# Substitutions in a minibinder against a PB1 domain-containing protein

Our target is a PB1 domain-containing protein from Rhododendron griersonianum, possibly just one domain of it.

Target sequence: MSTTPRKLMCFCYSGGERMANADGSLGKYMGGVSEATVIEDGISFEELVVKICSRMDMSPDGKSLFYSTSKDKSKHLHMRDVDGVSMMFYLNEDEVDIFVEEETLANTPKECNISSSDTILKRLLF

Starting minibinder: MEFTEEKITEIIRRFMRLMERGAIKDIELLRELFRTYRRAKKDPEKGKEDFLNVANRILKEAQ

Here is the predicted structure of the unmutated complex.
């Protein structure tokens, strides 16, 4: 069933750091790329990655998306599927900060290029 | 004229259109606009000055 889509203003950041002002409030994002775009509820995760990366003049390959909410700007929530996109829209009313990072090798198995899911699947299927 | 939530929302829509057309260069100032927008929605009387000041700064820079 189709519904009237909500919109979020997405503030997109990569490669930098959000500074803190002396009074503890959030300051400027420094040392990286900052962009903005509008997204509509109903966007797929794959479309979202492409849209954000295109806006930031980056390849979508090997990128991970994180977001924060206005209630807890210090916590970055990993968004990687339809549930993550839905949660981002549920937790944010008008705008959201989105952070683009290179896919983390530190959170994956340490075995570099020795085994891959494609190789394992081929062995199981044959 | 009264500074209502409807008026605030109309202003935000105009800025979203300006951003989509590439007219806004200072993304951090646009982000600040949305922060003041949330405060102005909760308490228009106390929040309007900050909201309008940021909005005016963005418009000046877009020219």
């Amino acid at each position: 069933m189709s519904t009237t889509p909500r919109k979020l203003m997405c503030f997109c950041y990569s490669g930098g750091e959000r500074m803190a002002n002396a009074d503890g409030s959030l300051g400027k994002y420094m040392g990286g790329v900052s962009e903005a775009t509008v997204i509509e509820d109903g966007i797929s995760f794959e479309e979202l990655v492409v849209k954000i990366c295109s806006r930031m003049d980056m390849s979508p390959d090997g990128k991970s998306l994180f977001y924060s909410t206005s209630k807890d700007k210090s916590k970055h929530l990993h968004m990687r599927d339809v549930d993550g996109v839905s949660m981002m829209f549920y937790l944010n009313e008008d705008e959201v900060d989105i952070f683009v990072e290179e896919e983390t090798l530190a959170n994956t198995p340490k075995e570099c290029n020795i085994s891959s899911s494609d190789t394992i699947l081929k062995r199981l299927l044959f | 004229m009264e500074f209502t939530e409807e008026k605030i929302t109309e202003i935000i829509r105009r800025f979203m259109r300006l951003m989509e057309r590439g007219a806004i260069k200072d993304i951090e100032l646009l982000r600040e606009l949305f922060r003041t927008y949330r405060r102005a929605k909760k308490d228009p009387e106390k929040g309007k000055e900050d909201f309008l000041n940021v909005a005016n700064r963005i418009l000046k820079e877009a020219q």

Every structure and binding outcome here comes from computation, and nothing has been measured.

1. We begin with E to Y at position 28 and K to H at position 41. The calculation strongly disfavors this variant, and it cannot be placed reliably. In the starting binder's second helix, E28 hydrogen-bonds to target Y13 and pairs with target R18, while K41 forms salt bridges with target E93 and D94. Losing either charge could be costly.

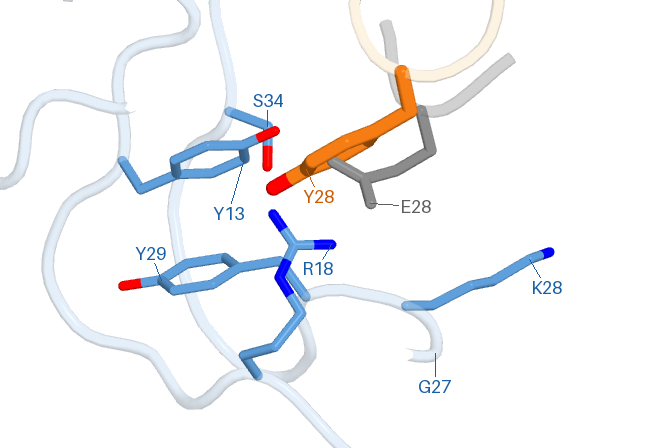
E to Y at position 28, overlaid on the earlier pose near target Y13 and R18, with the old side chain gray, the new orange and target residues blue. In every panel, a dashed line is a polar contact in that particular model; a bond that most other predictions lack is treated as absent in the text.

2. Next come F to Y at position 34 and Y to V at position 37. The pair is predicted to bind worse than the start. Binder F34 rests against target M9, F11 and E95, and binder Y37 against target D94. A hydroxyl may suit that largely greasy patch poorly, or valine may fall short, but we have no dependable structure to check.

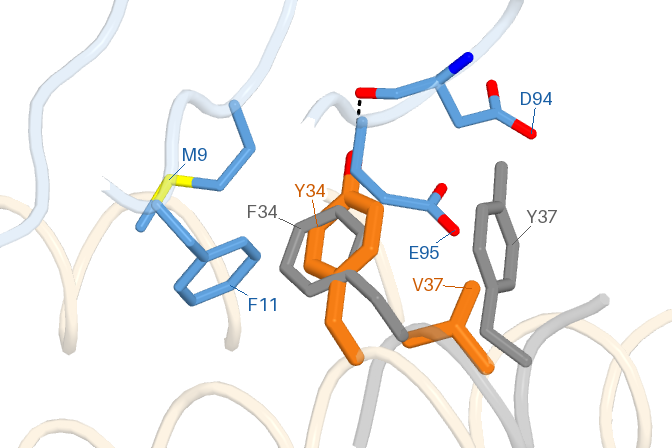
F to Y at position 34 and Y to V at position 37, with target M9, F11, D94 and E95.

3. Now take I to V at position 27 with F to M at position 34. This variant is favored and becomes the current lead. The smaller valine keeps target F11, S34 and E35 and trades A36 for Y13, while flexible methionine retains phenylalanine's partners. The binder's first helix also gains contacts with target M9, V38 and R55, suggesting a better overall fit, though neither substitution can take sole credit.

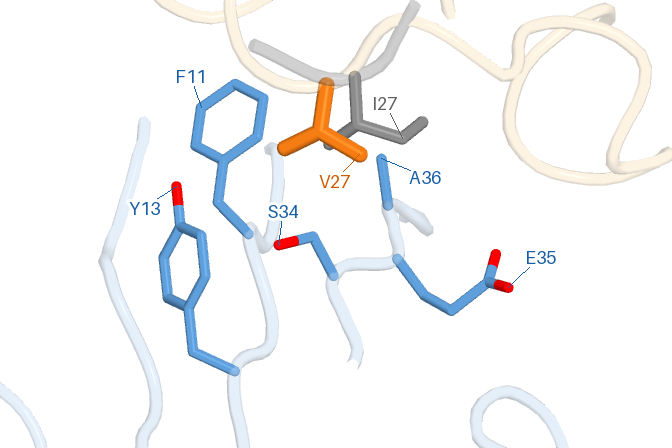
I to V at position 27, among target F11, Y13, S34, E35 and A36.

4. On that lead, we have M to S at position 16 and R to Q at position 31. Predicted binding gets worse. Methionine, in the first helix, reaches target K7, M9 and V38, whereas serine reaches only V38. Glutamine keeps target F11 and Y13 but gives up arginine's salt bridge to target D97. Either loss may contribute.

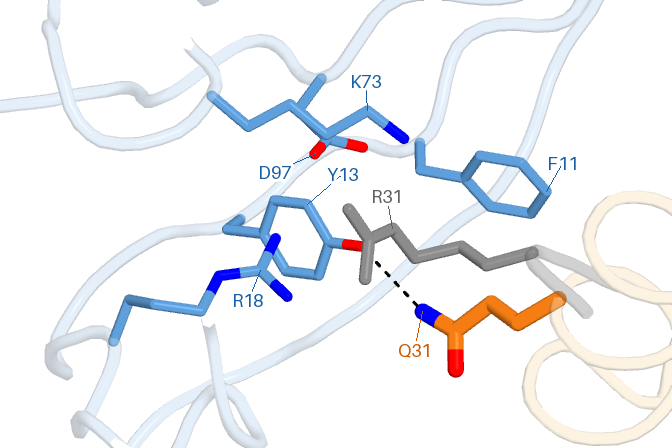
R to Q at position 31, with target F11, Y13 and D97.

5. Consider Y to W at position 37. The calculation shows no real preference, so the lead keeps tyrosine. Both rings lie against target D94, and the larger one finds no new partner.

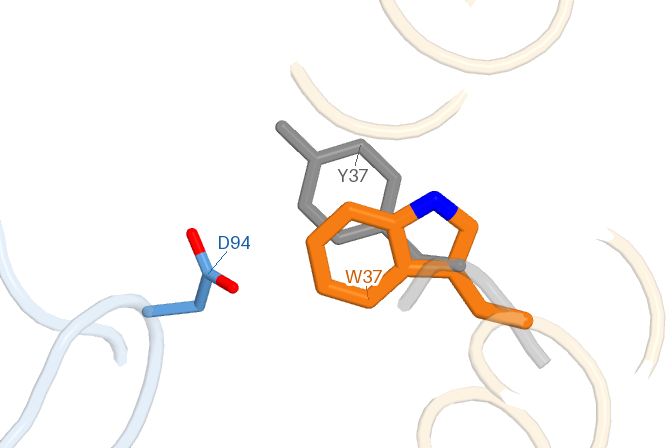
Y to W at position 37, beside target D94.

6. Here the substitution is R to E at position 31. It is predicted to bind far better, and we carry it forward. Arginine pairs with target D97 but sits near the target's positive R18 and K73. Glutamate preserves the contact with target F11 and the hydrogen bond to Y13, so relief from repulsion plausibly outweighs the lost salt bridge. Elsewhere, binder Y37 gains a hydrogen bond to target D94.

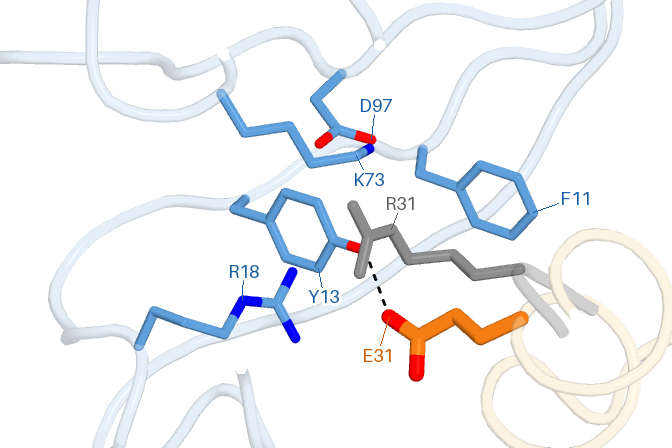
R to E at position 31, with target F11, Y13, R18, K73 and D97.

7. One residue earlier in the second helix, we try L to M at position 30. The calculation heavily disfavors it. Leucine sits against target F11, and methionine touches both F11 and M9. The contacts do not explain this result, but evidently touching more of the target need not help.

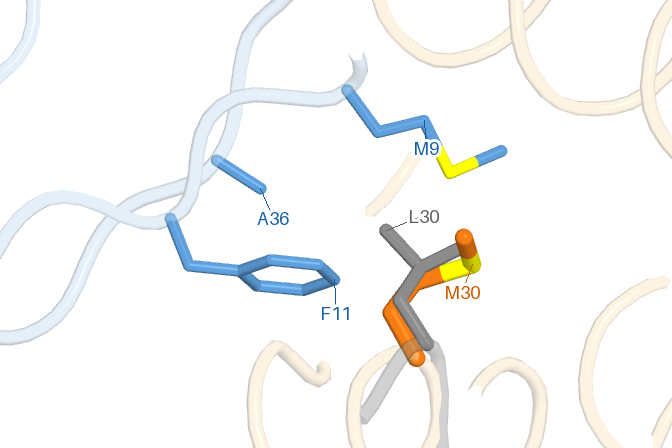
L to M at position 30, near target M9, F11 and A36.

8. This variant shortens two acids, E to D at position 20 and E to D at position 28. It is predicted to bind worse. Binder D20 keeps the salt bridge to target K7 but loses glutamate's packing against K7 and V38. Binder D28 only grazes target K28, where glutamate makes a salt bridge. With the charges unchanged, reach is a likely issue.

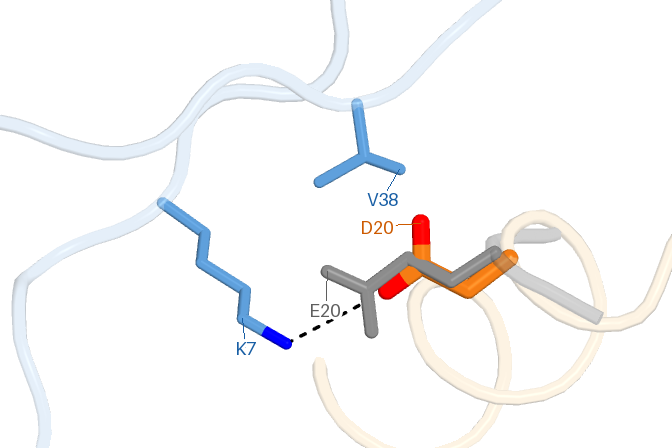
E to D at position 20, with target K7 and V38.

9. Pair E to D at position 20 with L to M at position 30, and predicted binding is far worse. The aspartate touches target V38 but pairs with target K51 instead of K7. Methionine again adds target M9, and binder Y37 loses its hydrogen bond. The methionine, already disfavored alone, could be enough to account for this.

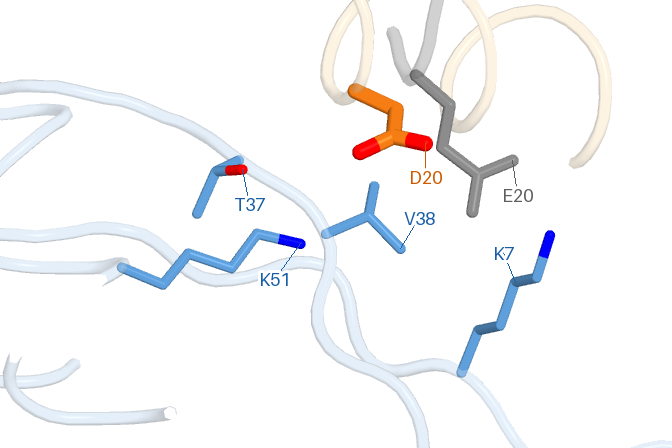
E to D at position 20, among target K7, T37, V38 and K51.

10. We turn to R to D at position 17 and I to L at position 58. The prediction is essentially unchanged, and neither is kept. These positions, in the first and third helices, have no lasting target contact in the lead. The new aspartate merely brushes target K7, which fits the lack of effect.

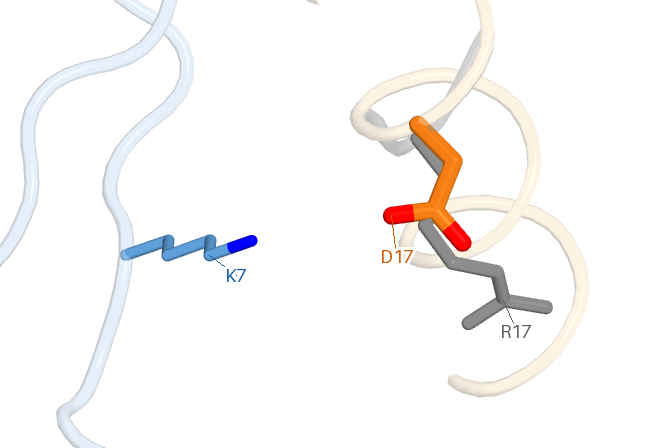
R to D at position 17, near target K7.

11. Now E to D at position 20 comes with Y to W at position 37. The combination is strongly disfavored, and its placement is uncertain. In the lead, E20 holds target K7 and V38, and Y37 hydrogen-bonds to target D94. Both helices may therefore be loosening their hold.

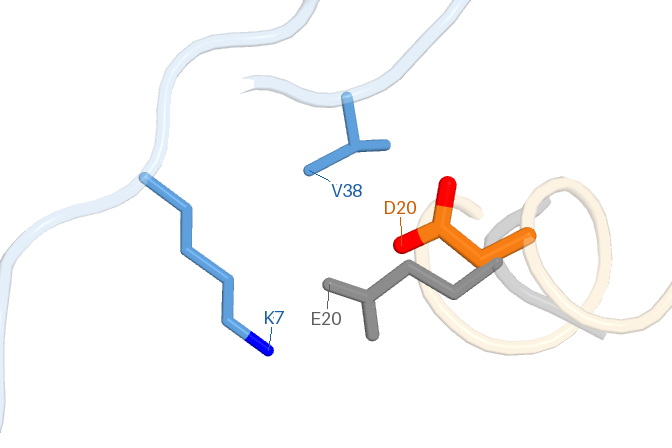
E to D at position 20, overlaid on the earlier pose by target K7 and V38.

12. What about E to D at position 20 alone? It is predicted to bind far worse. The salt bridge to target K7 survives, but packing against K7 and V38 disappears and the binder shifts. Glutamate's extra methylene seems to let it reach K7 and V38 together, which none of the modelled aspartates manages.

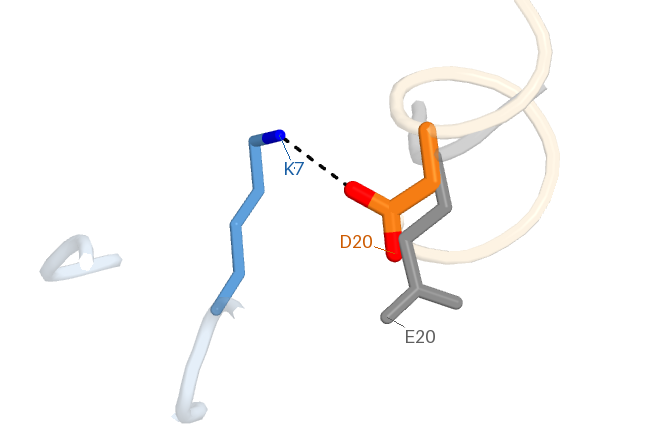
E to D at position 20 near target K7, with the old binder overlaid on the new pose.

13. Next are V to A at position 27 and L to Y at position 30. The calculation sharply disfavors them and yields no trustworthy arrangement. The lead's valine lies against target S34 and E35, and its leucine against target F11. Alanine may be too small, or tyrosine too bulky.

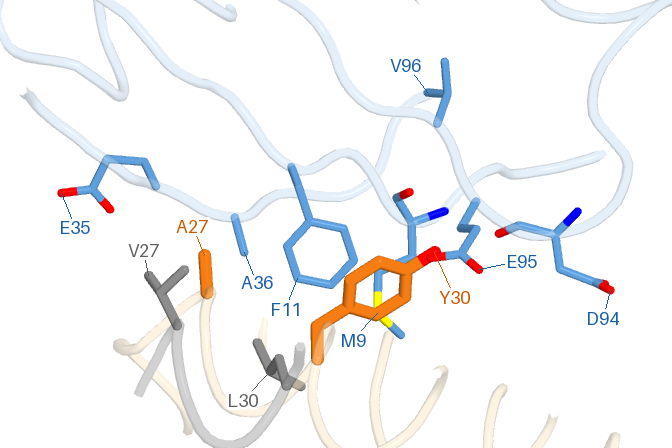
V to A at position 27 and L to Y at position 30, overlaid on the earlier pose near target M9, F11 and E35.

14. Take M to A at position 19 with E to A at position 61. Predicted binding stays about level, and the current lead stands. Binder A19 keeps target M9 but loses A36, T37 and V38, while position 61 makes no steady contact either way. New backbone hydrogen bonds from binder positions 19 and 20 to target R55 may compensate.

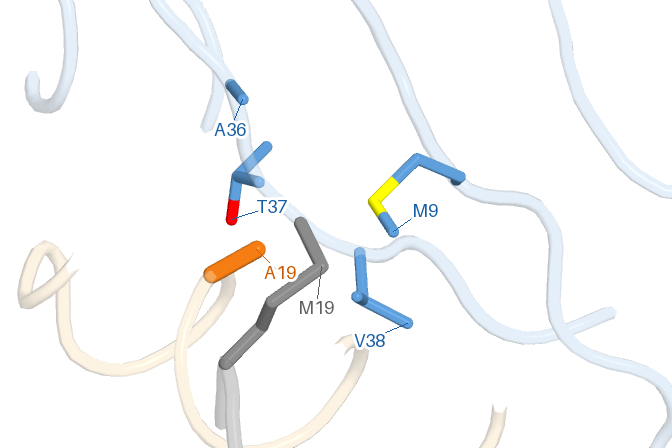
M to A at position 19, with target M9, A36, T37 and V38.

15. We revisit Y to W at position 37, now with E31 in the binder. It is strongly disfavored. Tryptophan still touches target D94 but lacks tyrosine's hydrogen bond, and the binder moves, shedding first-helix contacts with target L8, A36 and V38. In variant 5 there is no such bond to lose, which may explain why the same substitution is neutral there.

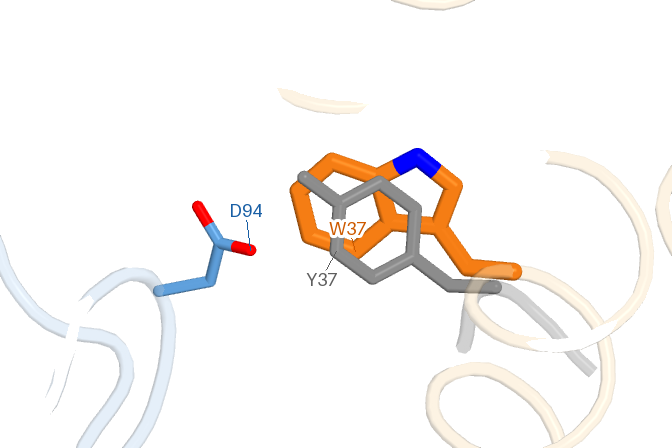
Y to W at position 37, next to target D94.

16. Here we have L to P at position 30 and R to Y at position 38. This variant is predicted to bind far worse, with no convincing fit. Proline replaces a side chain touching target F11 and tends to break helices. Tyrosine cannot reproduce arginine's salt bridge to target E95. Either could be responsible.

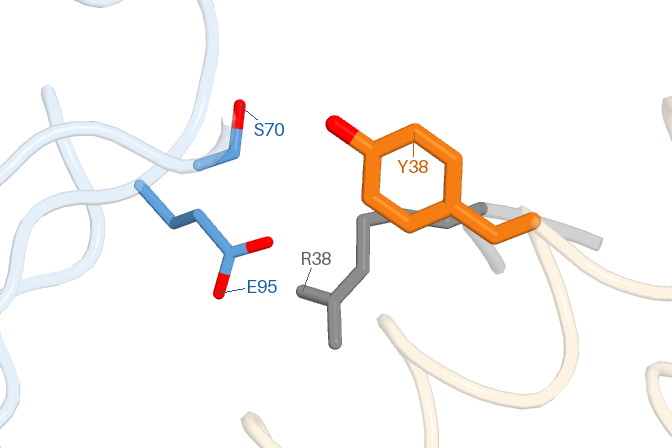
R to Y at position 38, overlaid on the earlier pose near target S70 and E95.

17. With I to E at position 24 and K to S at position 41, predicted binding falls steeply, and no reliable complex emerges. Binder I24, in a loop, only skims target R55, whereas binder K41 pairs with target E93 and D94. That makes the lysine the likelier cause, though it is not tested alone.

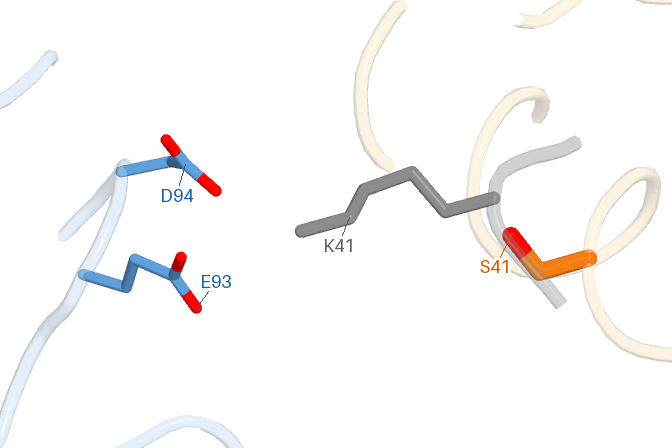
K to S at position 41, overlaid on the earlier pose by target E93 and D94.

18. Now consider E to A at position 28 and E to D at position 31. These are heavily disfavored. The binder sits differently, and neither new residue holds a steady contact. Gone are the salt bridge from position 28 to target K28 and the contacts of position 31 with target F11 and Y13. Negative charge alone may not suffice at 31.

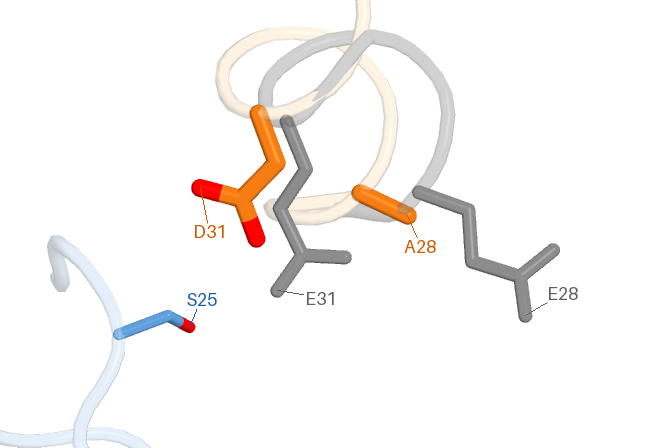
E to A at position 28 and E to D at position 31 near target S25, with the old binder overlaid on the new pose.

19. We combine E to W at position 20 with Y to N at position 37. The variant is predicted to bind far worse, and where it sits is unclear. Tryptophan removes the charge that pairs with target K7, and asparagine may be too short to reach target D94.

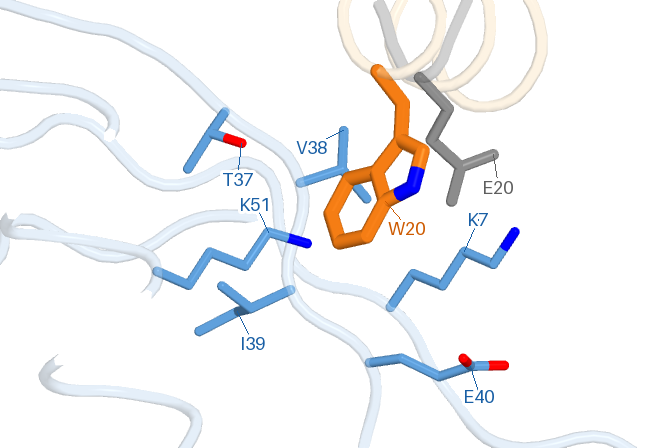
E to W at position 20, overlaid on the earlier pose near target K7, V38 and K51.

The best design is variant 6, carrying I to V at position 27, R to E at position 31 and F to M at position 34. It is predicted to bind far better than the start, with a confidently modelled interface.

Final sequence: MEFTEEKITEIIRRFMRLMERGAIKDVELLEELMRTYRRAKKDPEKGKEDFLNVANRILKEAQ

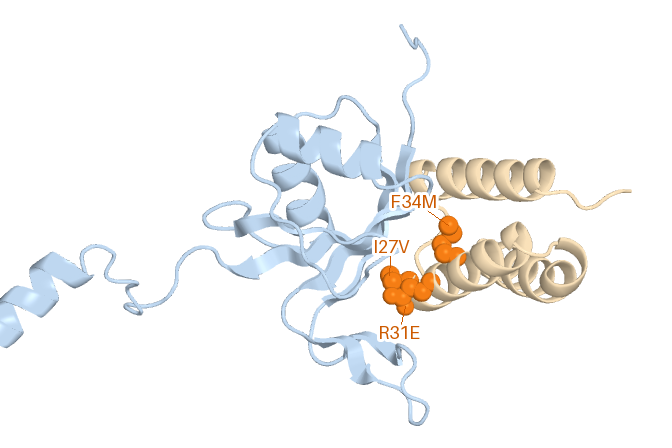
The final complex, with the target pale blue, the binder pale orange and the substituted side chains as orange spheres.

So what does this target want? The predictions favor a hydrophobic center over target M9, F11 and V38, supplied by binder M16, M19, L30 and M34, with V27 alongside on target S34 and E35. Position 19 appears forgiving, but at position 30 even methionine is strongly disfavored.

Around that center, they favor polar side chains of suitable charge and length. Binder E31 reaches target F11 and Y13 without bringing positive charge near R18 and K73. Binder E20 spans target K7 and V38, and binder Y37 hydrogen-bonds to target D94. Single substitutions support all three choices. Binder E28 pairs with target K28, and binder R38 and K41 meet the acidic target stretch E93 to E95, though these positions change only in paired substitutions.

By these predictions, we should avoid arginine at binder position 31, aspartate at 20, and tryptophan at 37 once tyrosine's hydrogen bond is in place. We should also be wary of removing the outer salt bridges or putting proline in the second helix.